The target is a DUF488 domain-containing protein from Anaerolineae.

Target sequence: MTDTKQHLCRVGTARIDYRGHAGQRVLNTTIKSGTGLGAVFAPTWKLVMASKQGKLSWQAYIEEYTALMRQRYADNPAAFLEALNSDELIVCCYCRDTHATTKHCHRYILVEILEKIAVHHGNGFEYIGEIHNRR

Starting nanobody, numbered sequentially along the chain: QVQLQESGGGLVQAGGSLRLSCAASGSISDALRVGWYRQAPGKLRELVAAIYSSGGTNYADSVKGRFTISRDNAKNTVYLQMNSLKAEDTAVYYCNARLMTSSGAENYWGQGTQVTVSS

Every structure and every effect on binding described here is predicted by computation, not measured.

## Mutant 1: R33K/A105E

The binder's R33, in CDR1, forms salt bridges with target E112 and E115, while A105, in CDR3, rests against target Y108 and Y127. Together, the substitutions are predicted to impair binding, and the starting design remains the running best. The mutant cannot be placed reliably on the target. A charge may be unwelcome against the two aromatic rings, but this mutant alone cannot separate the two changes.

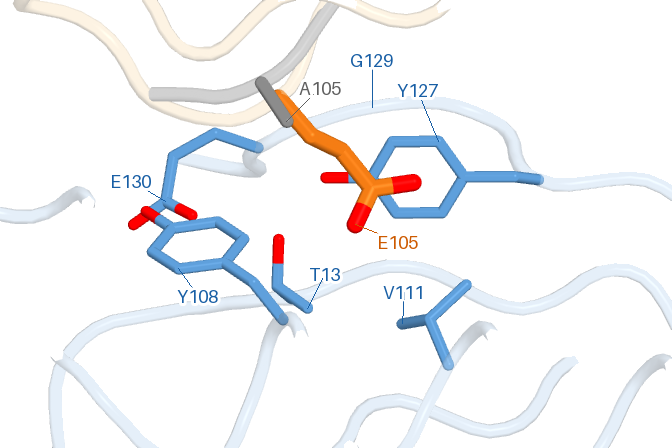
A105E overlaid on the earlier pose near target Y108, Y127 and E130, with the old side chain gray, the new one orange and target residues blue. Only one of the repeated predictions is pictured each time, with dashes for its possible hydrogen bonds; only those that persist from model to model count as bonds in the text.

## Mutant 2: G104L

G104, in the binder's CDR3, only grazes target Y108 and E130. With leucine here, predicted affinity decreases sharply, and no dependable binding position emerges. The loop may need glycine's flexibility, or may lack room for a side chain.

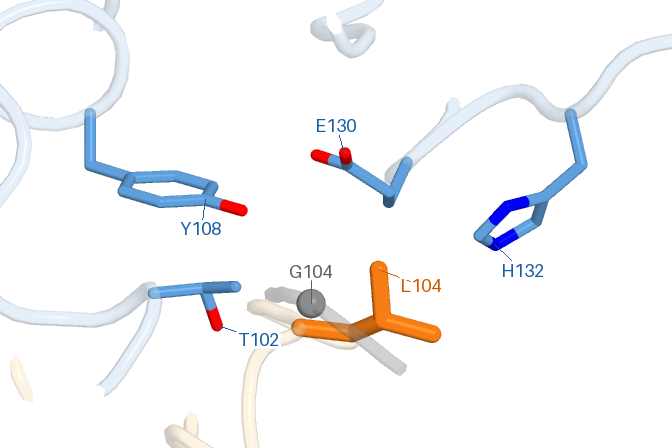
G104L overlaid on the earlier pose, with target Y108, E130 and H132.

## Mutant 3: R33K

The binder's R33, which pairs with target E112 and E115, now changes alone. This is predicted to improve binding greatly, and the mutant becomes the running best. K33 keeps only the E115 salt bridge, but binder Y52 gains a hydrogen bond to E115 and binder S54 gains one to E112. The slimmer lysine probably gives its neighbors access to these glutamates. The result also points to A105E as the liability in mutant 1.

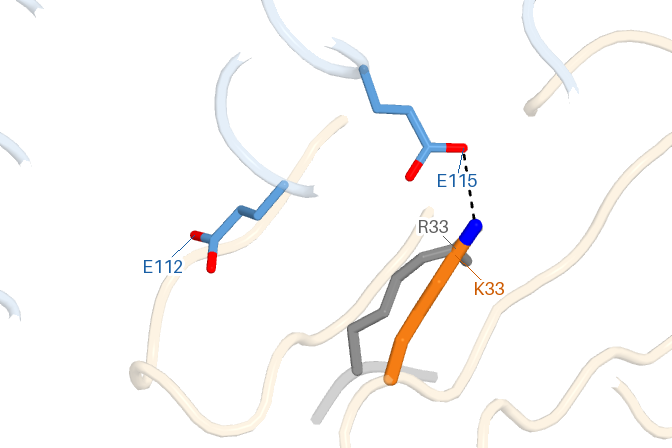
R33K beside target E112 and E115.

## Mutant 4: M100L

In the running best, the binder's M100, in CDR3, lies against target K103 and Y108. Leucine is predicted to be severely damaging. It keeps both contacts and adds a backbone hydrogen bond to target H99, so the contacts do not explain the loss. Its branched shape may fit less comfortably than flexible methionine.

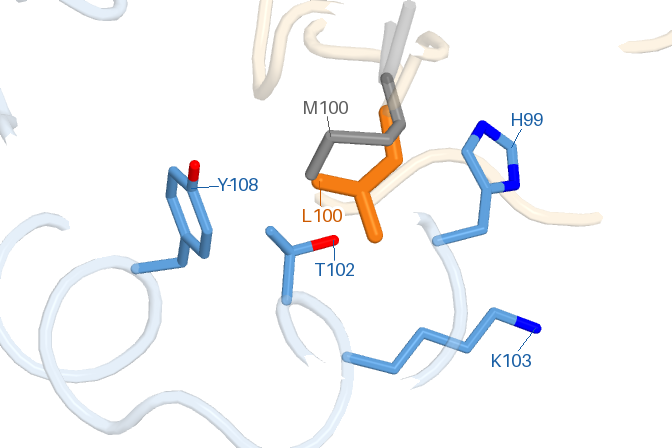
M100L with target H99, K103 and Y108.

## Mutant 5: S54T

The binder's S54, in CDR2, hydrogen-bonds to target E112. Threonine is predicted to be tolerated, with little change, and is not carried forward. It preserves the bond and adds contact with target I62. Keeping a small side chain with a hydroxyl probably matters more than the extra methyl group.

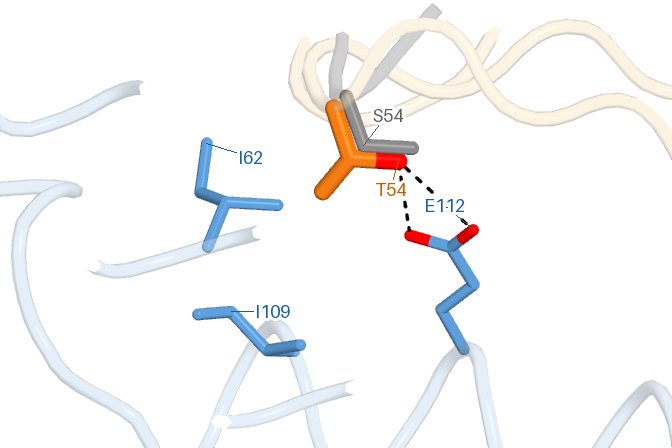
S54T near target I62 and E112.

## Mutant 6: D30W/S54N

The binder's D30, in CDR1, has no consistent target contact, while S54 bonds to target E112. Predicted affinity decreases steeply for the pair, and the arrangement of the complex is uncertain. Tryptophan could disturb CDR1, or asparagine could be a poor replacement for the hydroxyl, but neither effect is isolated.

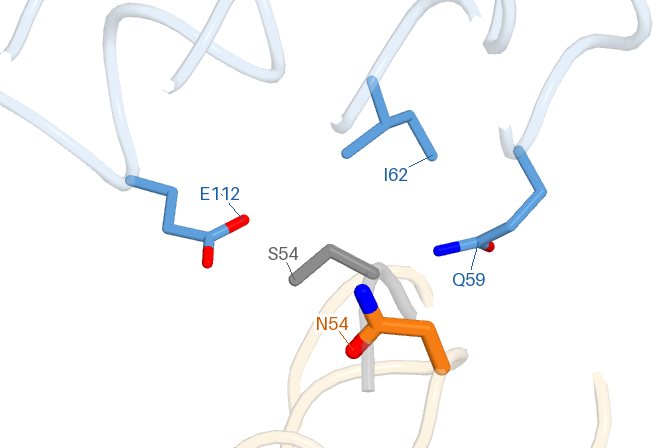
S54N overlaid on the earlier pose, with target Q59, I62 and E112.

## Mutant 7: G104Q

The binder's G104, at the fringe of target Y108 and E130, now becomes a polar residue. Glutamine is predicted to impair binding severely, and no convincing complex forms. Since polar and hydrophobic replacements fare alike, space or backbone shape is the likelier constraint.

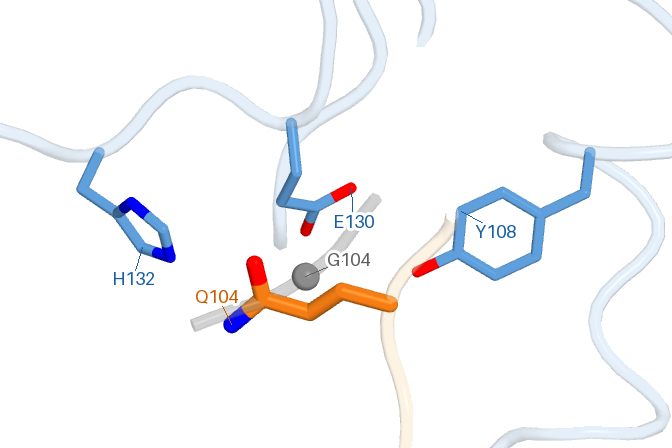
G104Q near target Y108, E130 and H132.

## Mutant 8: L32Y/R98G

The binder's L32, in CDR1, touches target Y108. Its R98, in CDR3, forms a salt bridge with target E115 and leans on Y127. The combination is predicted to be highly damaging and leaves the binding position unresolved. Glycine can supply neither of arginine's interactions, and tyrosine may crowd Y108. Either could be responsible.

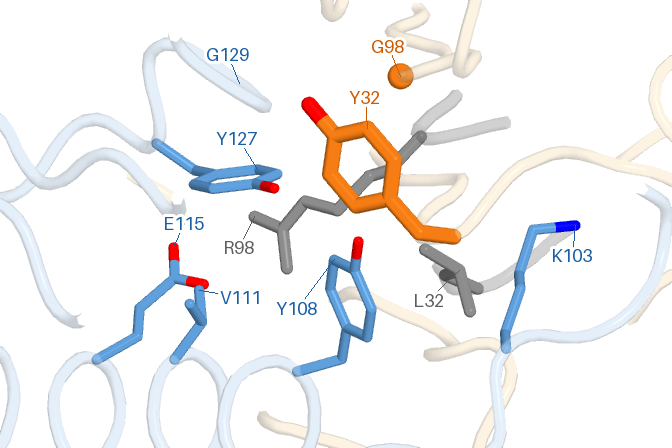
L32Y/R98G with target Y108, E115 and Y127.

## Mutant 9: S54R

Here the binder's S54, hydrogen-bonded to target E112, gives way to a long, positive side chain. Predicted affinity decreases greatly. R54 reaches target Q59 and forms a salt bridge with E63, but the E112 bond disappears. Binder L32 also loses target Y108, and binder Y52 loses target K116. Accommodating arginine seems to shift the binder, costing more than the new salt bridge returns.

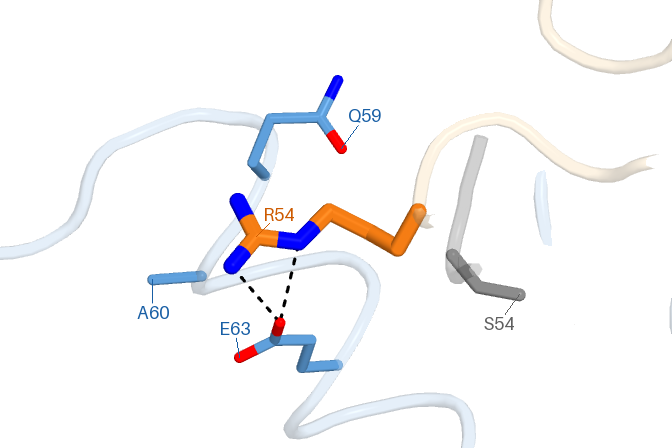
S54R near target Q59 and E63, with the old binder overlaid on the new pose.

## Mutant 10: Y59P

The binder's Y59, at the end of CDR2, brushes target V119. Proline is predicted to impair binding heavily. It makes no lasting target contact, but losing so faint a touch hardly explains the outcome. Proline restricts the backbone and lacks an amide hydrogen, so it may distort this stretch of the nanobody.

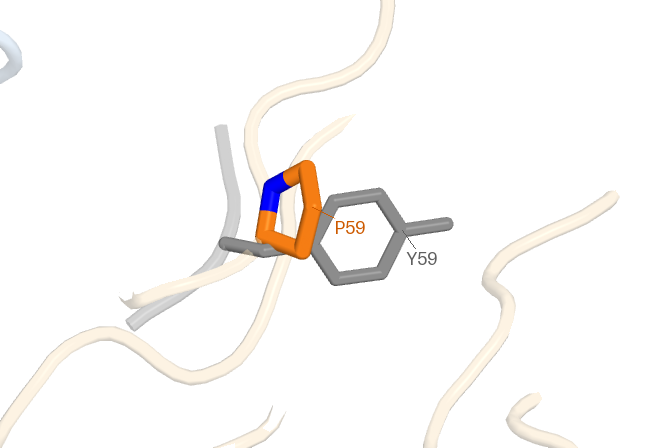
Y59P, with no target residue close enough to be drawn.

## Mutant 11: Y59A

The same binder tyrosine, in marginal contact with target V119, is trimmed to alanine. Predicted affinity is essentially unchanged, and the running best keeps Y59. A59 still skims V119. The ring therefore appears dispensable, supporting a backbone explanation for the proline result.

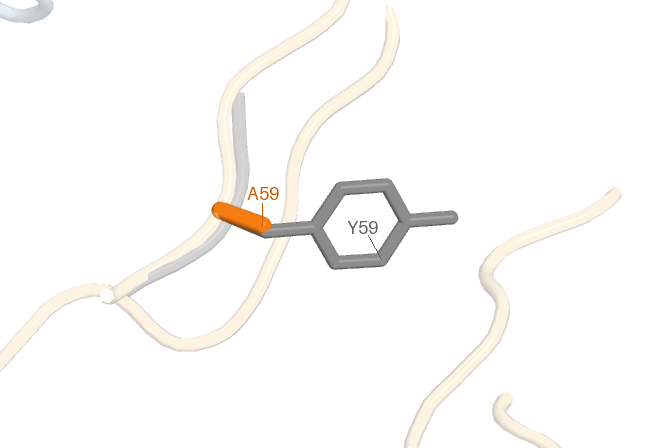
Y59A, with no target residue near enough to appear.

## Mutant 12: Y52E/N58A

In CDR2, the binder's Y52 sits against target E112 and K116 and hydrogen-bonds to E115, while N58 contacts target K116 and V119. The pair is predicted to be advantageous and joins K33 in the new running best.

E52 forms a salt bridge with K116, despite lying near the like-charged E112, and A58 hardly reaches K116. Binder S53 now bonds to E112 through both side chain and backbone, while binder S54 trades its E112 bond for a backbone bond to target Q59. The new charge pair and rearranged bonds plausibly outweigh the repulsion, though neither substitution can be credited alone.

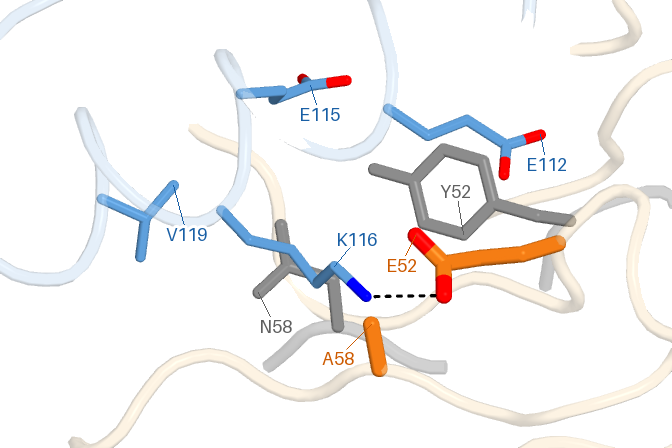
Y52E/N58A with target E112, E115, K116 and V119.

## Mutant 13: S54N/R98K

The binder's S54 now bonds through its backbone to target Q59, and R98 still engages target E115 and Y127. These substitutions are predicted to be very damaging, and no trustworthy placement results. Lysine keeps the charge but lacks arginine's flat, multi-donor tip. However, S54N also appeared in mutant 6, so R98K need not be the cause.

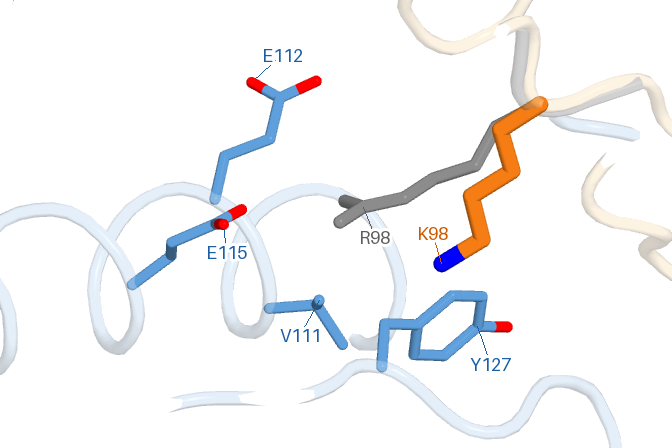
R98K overlaid on the earlier pose, with target E112, E115 and Y127.

## Mutant 14: K33H

In the running best, the binder's K33 has only faint contact left with target E112 and E115. With histidine, predicted affinity increases, and this mutant becomes the running best. H33 hydrogen-bonds to E112. Binder L44 gains contact with target L8, and binder N107 settles against target Y127 as binder A105 leaves it. A compact hydrogen-bonding ring seems to serve better here than a lysine that has lost its salt bridge.

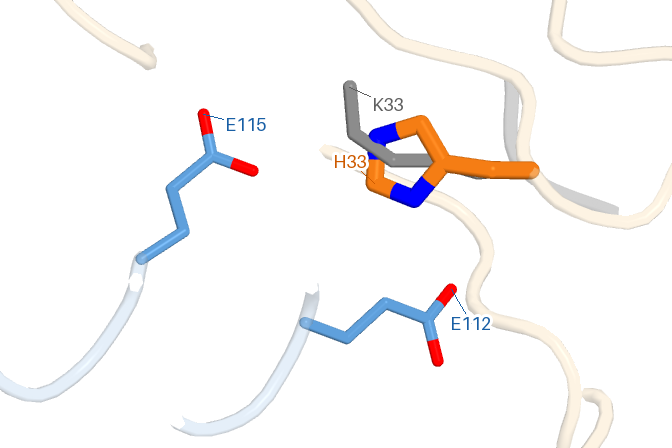
K33H beside target E112 and E115.

## Mutant 15: S54D

The binder's S54, with its backbone bond to target Q59, becomes acidic. Aspartate is predicted to impair binding drastically and is not kept. The model finds no reliable way to seat this mutant. Another negative charge near target E112 and binder E52 may be repulsive, and the position may simply prefer a small, neutral residue.

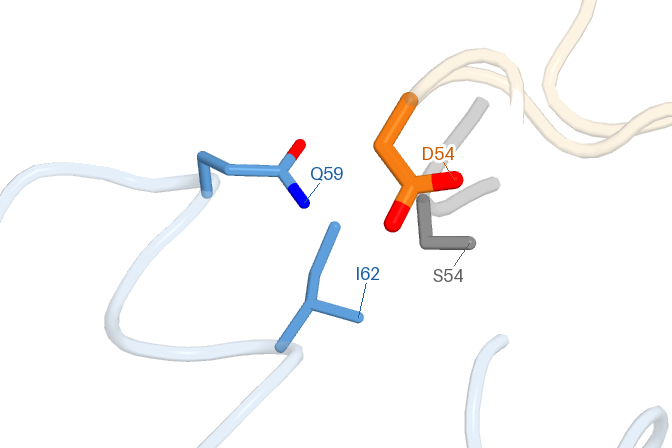
S54D overlaid on the earlier pose, with target Q59 and I62.

## What this target wants

The best design overall is mutant 14, which carries R33H/Y52E/N58A relative to the start. It is predicted to bind far better than the starting nanobody, with a confidently modelled interface.

Final sequence: QVQLQESGGGLVQAGGSLRLSCAASGSISDALHVGWYRQAPGKLRELVAAIESSGGTAYADSVKGRFTISRDNAKNTVYLQMNSLKAEDTAVYYCNARLMTSSGAENYWGQGTQVTVSS

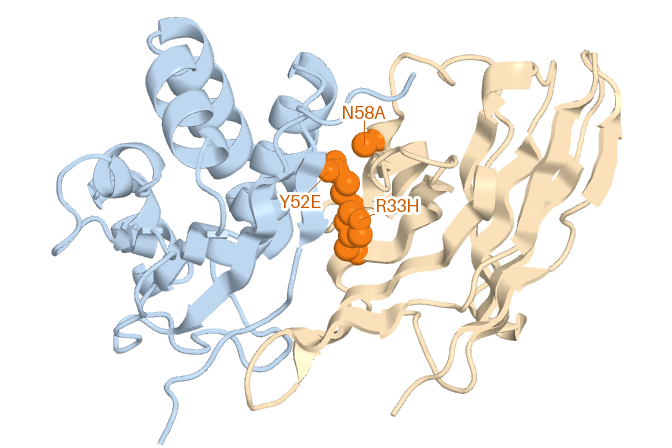
The whole final complex, with the target pale blue, the binder pale orange and side chains that differ from the start as orange spheres.

The predictions favor a binder that matches the target's helical E112, E115 and K116 with well-placed polar groups. Binder H33 and S53 hydrogen-bond to E112, R98 and framework Y37 engage E115, and E52 pairs with K116, although E52 was tested only alongside A58.

Around this center, binder L32, M100 and A105 gather on target Y108, while R98 and N107 hold target Y127. The CDR3 backbone bonds to target Y108, E130 and H132. Two framework leucines, never varied, extend the interface: L44 against target Q6 and L8, and L47 against target E115 and V119.

On the binder, the predictions favor a compact hydrogen-bonding residue at 33, serine or threonine at 54, methionine over leucine at 100, and glycine at 104. They argue against charge at 54, proline at 59 and probably glutamate at 105. Keeping R98 is prudent, though it was only replaced in double mutants. An added salt bridge is not enough in itself: predicted gains come when the surrounding contacts benefit too.